# A nanobody against ribosomal protein uS19

The starting design was a nanobody modeled against a helix of small ribosomal subunit protein uS19 from Chlamydia felis. All structures and binding effects here were computed, and none was tested experimentally.

Target sequence: MGRSLRKGPFVDHSLIKKVRAMNLLEKKAPIKTWSRRSMITPEMIGHTFEVHNGKKFLTVFVSETMVGHKLGEFSPTRMFKSHPVKKG

Starting nanobody: QLQLVESGGGLVQAGGSMRLSCAASGSISNIYMGWHRQAPGKQRELVAAIFLDVIVYDDSVKGRFTISRDNTKNTVYLQMNSLKVEDTAVYYCARKDISGGFRWYWGQGTQVTVSS

Folding the sequences together gives this model.
Amino acid sequence: MGRSLRKGPFVDHSLIKKVRAMNLLEKKAPIKTWSRRSMITPEMIGHTFEVHNGKKFLTVFVSETMVGHKLGEFSPTRMFKSHPVKKG
Amino acid sequence: QLQLVESGGGLVQAGGSMRLSCAASGSISNIYMGWHRQAPGKQRELVAAIFLDVIVYDDSVKGRFTISRDNTKNTVYLQMNSLKVEDTAVYYCARKDISGGFRWYWGQGTQVTVSS
Repeated sequence: MGRSLRKGPFVDHSLIKKVRAMNLLEKKAPIKTWSRRSMITPEMIGHTFEVHNGKKFLTVFVSETMVGHKLGEFSPTRMFKSHPVKKG
Repeated sequence: QLQLVESGGGLVQAGGSMRLSCAASGSISNIYMGWHRQAPGKQRELVAAIFLDVIVYDDSVKGRFTISRDNTKNTVYLQMNSLKVEDTAVYYCARKDISGGFRWYWGQGTQVTVSS
């Protein structure tokens, strides 16, 4: 059990500023980001992101149906074996 | 549909200043707003644009032009200083929705003529 401590949606400020600048300039260059936890906003529709998954950047094209999800949902993280597995 | 009416254009000497205004028929607080211009025989080009805390300028006007807005008056301004003859053009107020669509929607335009 526990308390419900809700935070509002997170959007990396530097990421959204770059998106806005590109929208103002009508430029659609790929945007590299490590911000897997940023929520996808309507301003991001039609942009291509290169989202780091812990190992490499995966290309993510944002469509309308992706709004409200996090960027990292579309750039899956793979667990590296950093520790011996269970005994055995 | 949001209507845009430009005003403030006219004739000005090189080196002079002029301020353009763009009155919108409704709220501009969540809309990309900007100024474009079209000189005779040239394609329309972006001059300056603003959305929230983000402002962009064409390199040819940086340091001389300033875009601003007053959301309570639904008005966007373009302050033009150190005007040059090459700034002569029809200046259009423009808007674009927040989804980053492909097209600006323009007003009727106001003529700015810079004489040497």

Residues are numbered sequentially along each chain, without an antibody scheme. The nanobody's Y32, A49, F51, V54, V56 and W104 surrounded target L24, while framework residue L46 rested against target L25. Salt bridges flanked this patch, joining binder D53 to target R20 and binder K96 to target E26.

Each candidate added mutations to the parent sequence, the best nanobody so far, and was compared with it.

## Around target L24

The first candidate combined Y32F in CDR1 with K96T in CDR3. Y32 had hydrogen-bonded to target N23 and E43, and K96 had engaged target E26 and the N23 backbone. By the model, binding became far less likely. No reliable pose emerged, but losing the hydroxyl, the positive charge or both may have removed polar anchors.

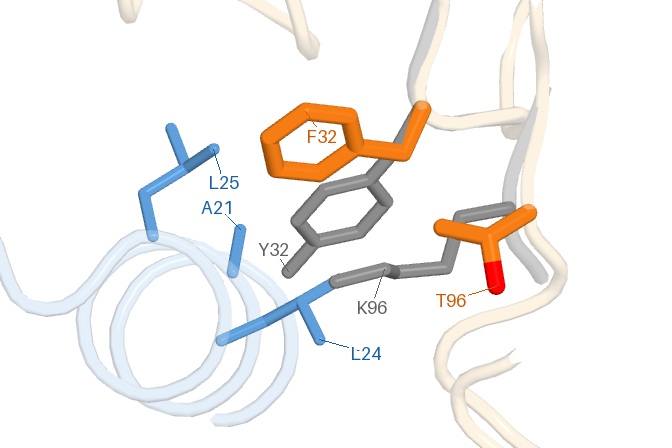
Y32F and K96T near target A21, L24 and L25, with the old binder overlaid on the new pose (old side chains gray, new orange, target blue). Throughout, dashed lines are the polar contacts of just the one model drawn; only those that persist from model to model count as bonds in the text.

Next came F51Q, V56T and W104E. All three original residues had touched target L24, and W104 also hydrogen-bonded to target E26. The set was expected to hurt badly. The model could not place this binder with confidence, though polar replacements plausibly covered the leucine poorly, and glutamate may have repelled E26.

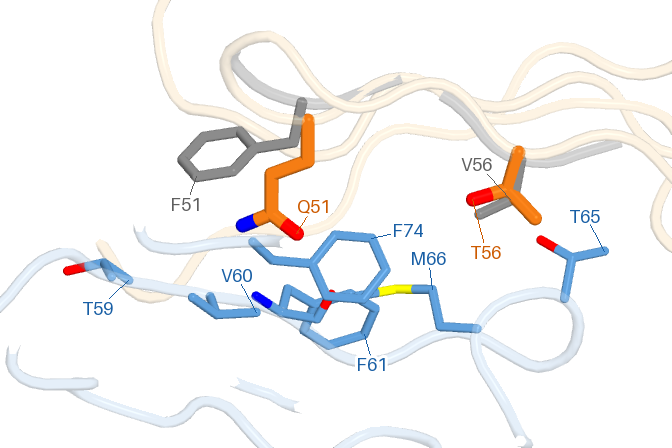
F51Q and V56T near target F61, M66 and F74, with the old binder overlaid on the new pose.

I50L, D53Q and V54E all fell in CDR2. I50 had grazed target L24, D53 had bonded to target H13 and R20, and V54 had nestled among target K17, R20, A21 and L24. Predicted binding was less likely. The pose was uncertain, but a lost salt bridge or a charge in valine's snug site could have been responsible.

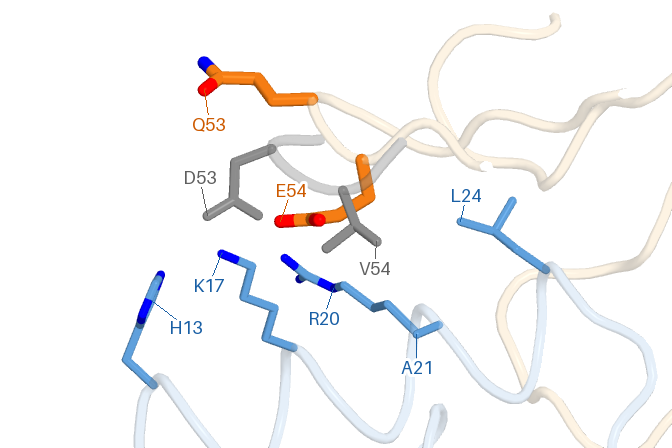
V54E and D53Q beside target H13, K17, R20, A21 and L24.

Y32Q, V54Y and S99W changed the hydrogen-bonding tyrosine, that same valine and a CDR3 serine that brushed target P42. The model made this candidate much less likely to bind. It gave no dependable pose, so crowding by the two new rings and weaker packing at position 32 remained guesses.

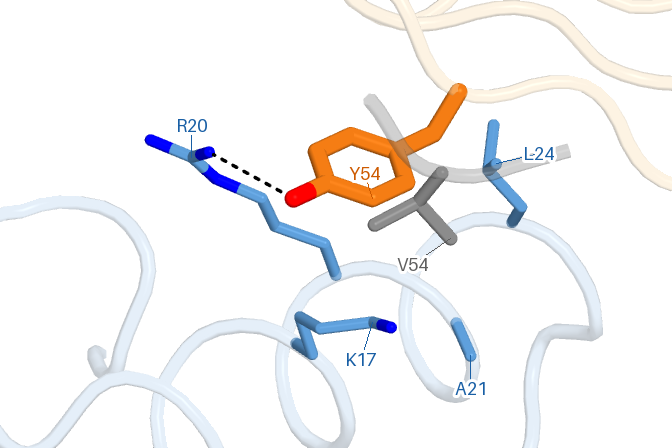
V54Y among target K17, R20, A21 and L24.

## The edges of CDR2 and CDR3

F51Y and D53E altered a ring lying against target R20, L24 and E43, and the aspartate linked to target H13 and R20. The pair was expected to help and entered the parent sequence. Y51 kept the R20 and L24 contacts, while E53 lay against target K17. The longer acid may have suited this basic stretch of helix, although neither mutation was tried alone.

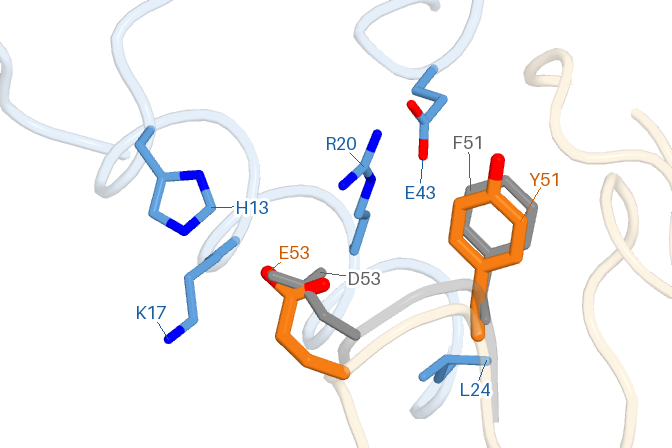
F51Y and D53E with target H13, K17, R20, L24 and E43.

G100R and F102R put two arginines into CDR3. G100 had skimmed target P42 and I45, and F102 had no consistent partner. Modeled binding became less likely. R102 hydrogen-bonded to the target's P42 backbone, but R100 found no lasting contact. Binder Y32 lost both hydrogen bonds and I98 left target E43, which may have outweighed new contacts with target E26.

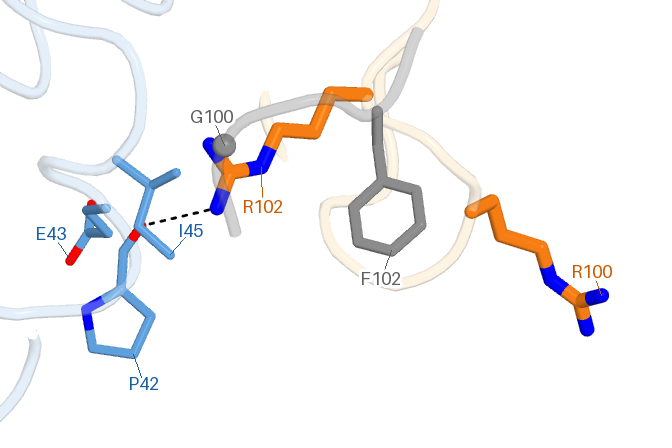
F102R and G100R near target P42, E43 and I45.

F102R was then combined with L52K and S99G, which replaced residues only lightly touching target R20 and P42, respectively. This candidate was more likely to bind, by the model, and became the parent sequence. K52 leaned on target R20 despite their like charges, G99 still brushed P42, and R102 grazed target E26. These contacts did not explain the gain.

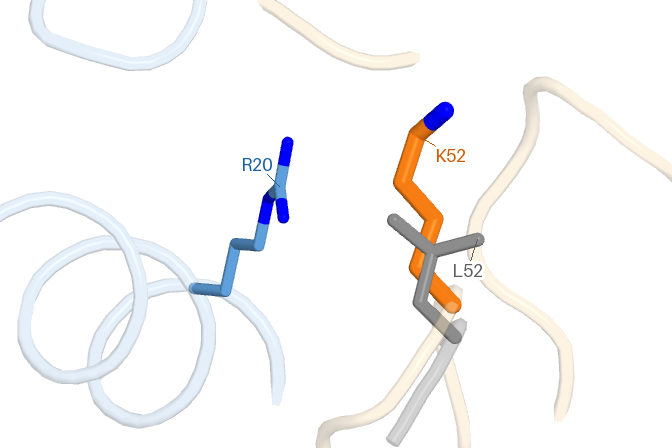
L52K next to target R20.

## The CDR3 tip and the helix face

I98V shortened a side chain resting on target E43, while G100R replaced the glycine near target P42 and I45. The expected effect was neutral, so the parent sequence stayed. V98 held its contact, and R100 hydrogen-bonded to target H47 and the K27 and G46 backbones. However, the parent's salt bridge from E53 to target R20 disappeared, perhaps offsetting those bonds.

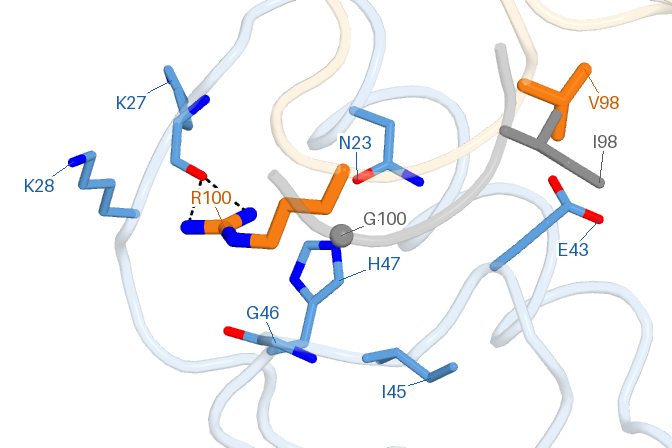
G100R and I98V with target K27, K28, E43, G46 and H47.

G100Y changed the same glycine, alongside S29I at a CDR1 position without stable target contact. The predicted chance of binding hardly moved, and neither was kept. I29 stayed free, while Y100 lay against target K28, G46 and H47 and formed a backbone hydrogen bond with I45. Extra contact there apparently added little.

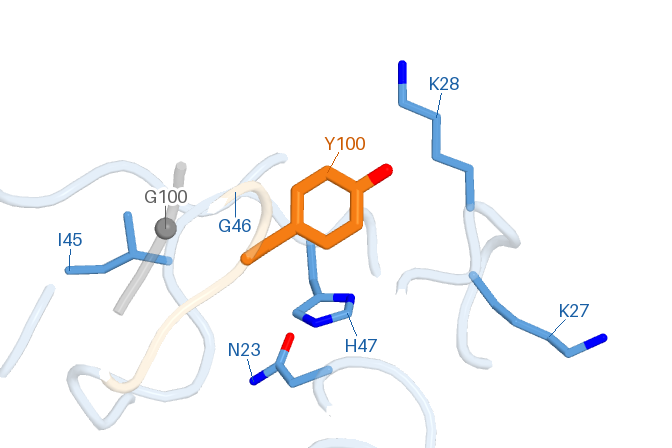
G100Y beside target K28, I45, G46 and H47.

In CDR2, I50M and Y51R replaced a marginal neighbor of target L24 and the ring covering target R20 and L24. The model found binding about equally likely, leaving the parent sequence unchanged. M50 remained marginal, while R51 kept the packing and formed a salt bridge with target E43. Repulsion from R20 and the loss of binder E53's contacts may have canceled that benefit.

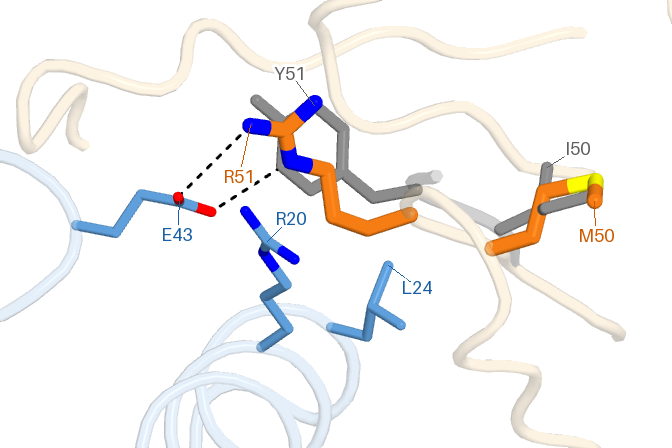
Y51R and I50M near target R20, L24 and E43.

Another candidate joined I31Y, at a position with no regular partner, to Y51F over target R20 and L24 and G100Y near target P42 and I45. Together they were expected to hurt. Y31 found no partner either, F51 retained its packing, and Y100 again met target K28, G46 and H47. The contacts offered no clear cause.

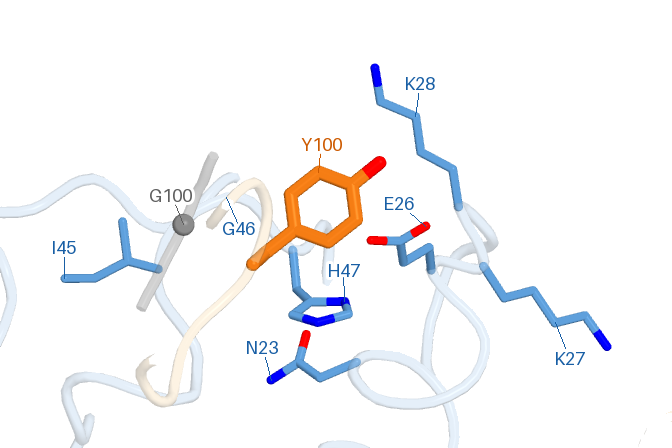
G100Y with target K27, K28, I45, G46 and H47.

## Polar partners around the hydrophobic patch

K52L and E53D restored two starting residues, accompanied by G100Y at the lightly engaged glycine. K52 had touched target R20, while E53 had paired with R20 and rested on target K17. Binding was slightly less likely in the model. L52 only grazed R20, D53 hydrogen-bonded to target H13, and Y100 met target I45 and G46. The missing salt bridge may have contributed.

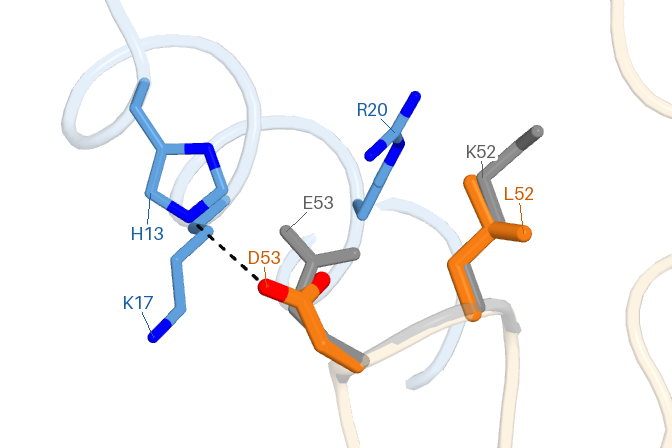
E53D and K52L beside target H13, K17 and R20.

Y32N, G100E and W104R came next. In this parent, Y32 hydrogen-bonded to target N23 and touched N23 and L24, G100 skimmed target P42 and I45, and W104 brushed target L24 and E26. The combination was expected to hurt. E100 bonded to the target's G46 backbone and R104 paired with E26, but N32 kept only L24, and binder K96 lost its backbone bond to N23. Releasing N23 was a plausible cost.

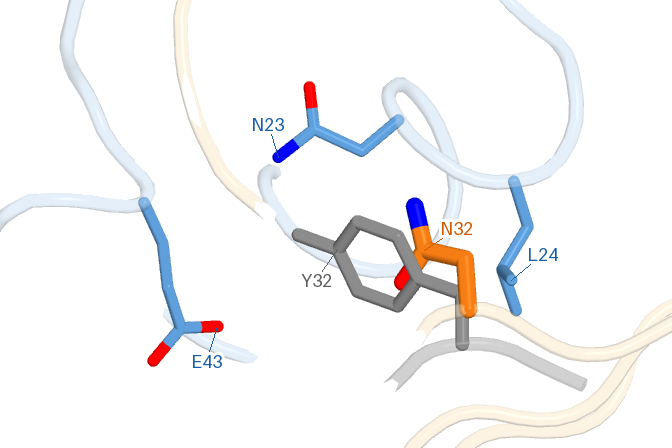
Y32N near target N23, L24 and E43.

Y51F, D97N and G100R changed the ring over target R20 and L24, an aspartate without a steady partner, and the glycine near target P42 and I45. By the model, this candidate was more likely to bind, and it became the parent sequence. F51 added contact with target E43, N97 remained free, and R100 formed a salt bridge with target E64. Binder R102 gained hydrogen bonds to target N23 and the P42 backbone. Neutralizing D97 may have let the arginines reorient, though no candidate isolated that effect.

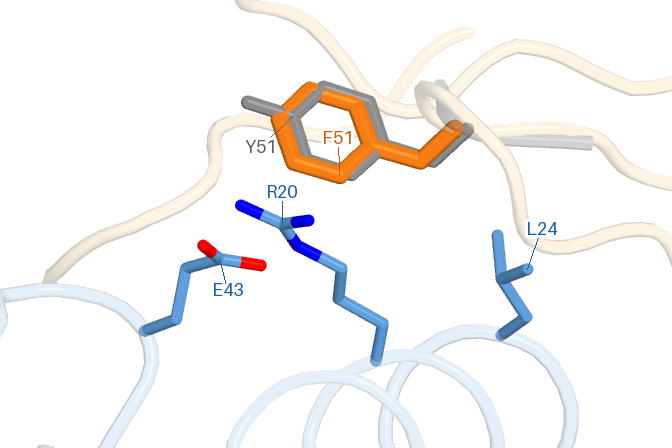
Y51F against target R20, L24 and E43.

## The whole interface

That last candidate was the best overall, carrying L52K, D53E, D97N, S99G, G100R and F102R. It was predicted to be far more likely to bind than the starting design, with moderate confidence in its interface.

Final nanobody: QLQLVESGGGLVQAGGSMRLSCAASGSISNIYMGWHRQAPGKQRELVAAIFKEVIVYDDSVKGRFTISRDNTKNTVYLQMNSLKVEDTAVYYCARKNIGRGRRWYWGQGTQVTVSS

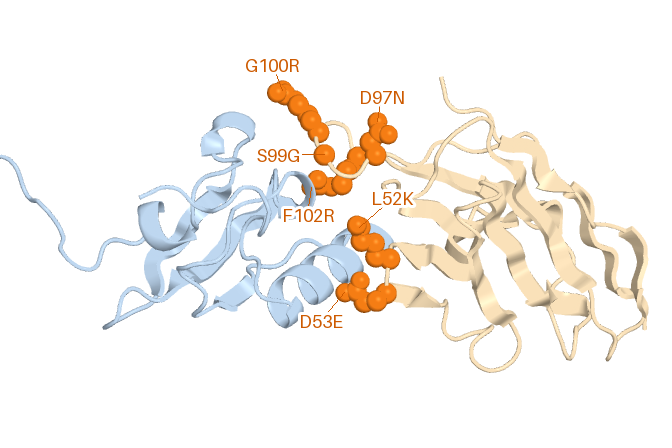
The final complex, with the target pale blue, the binder pale orange and side chains differing from the start as orange spheres.

The predictions favored hydrophobic cover for target L24 and L25, supplied by binder L46, A49, V54, V56 and a ring at 51, where arginine was also tolerated. Around that core, they favored Y32 for hydrogen bonds to target N23 and E43, E53 facing target K17 and R20, and K96 facing target E26.

Arginines at binder positions 100 and 102 were favored together only alongside other mutations, and simply adding contacts near target H47 brought no predicted gain. Although mutations always came in groups, the predictions argued against replacing binder Y32, removing K96's charge, putting charge or bulk at 54, or making several core positions polar at once.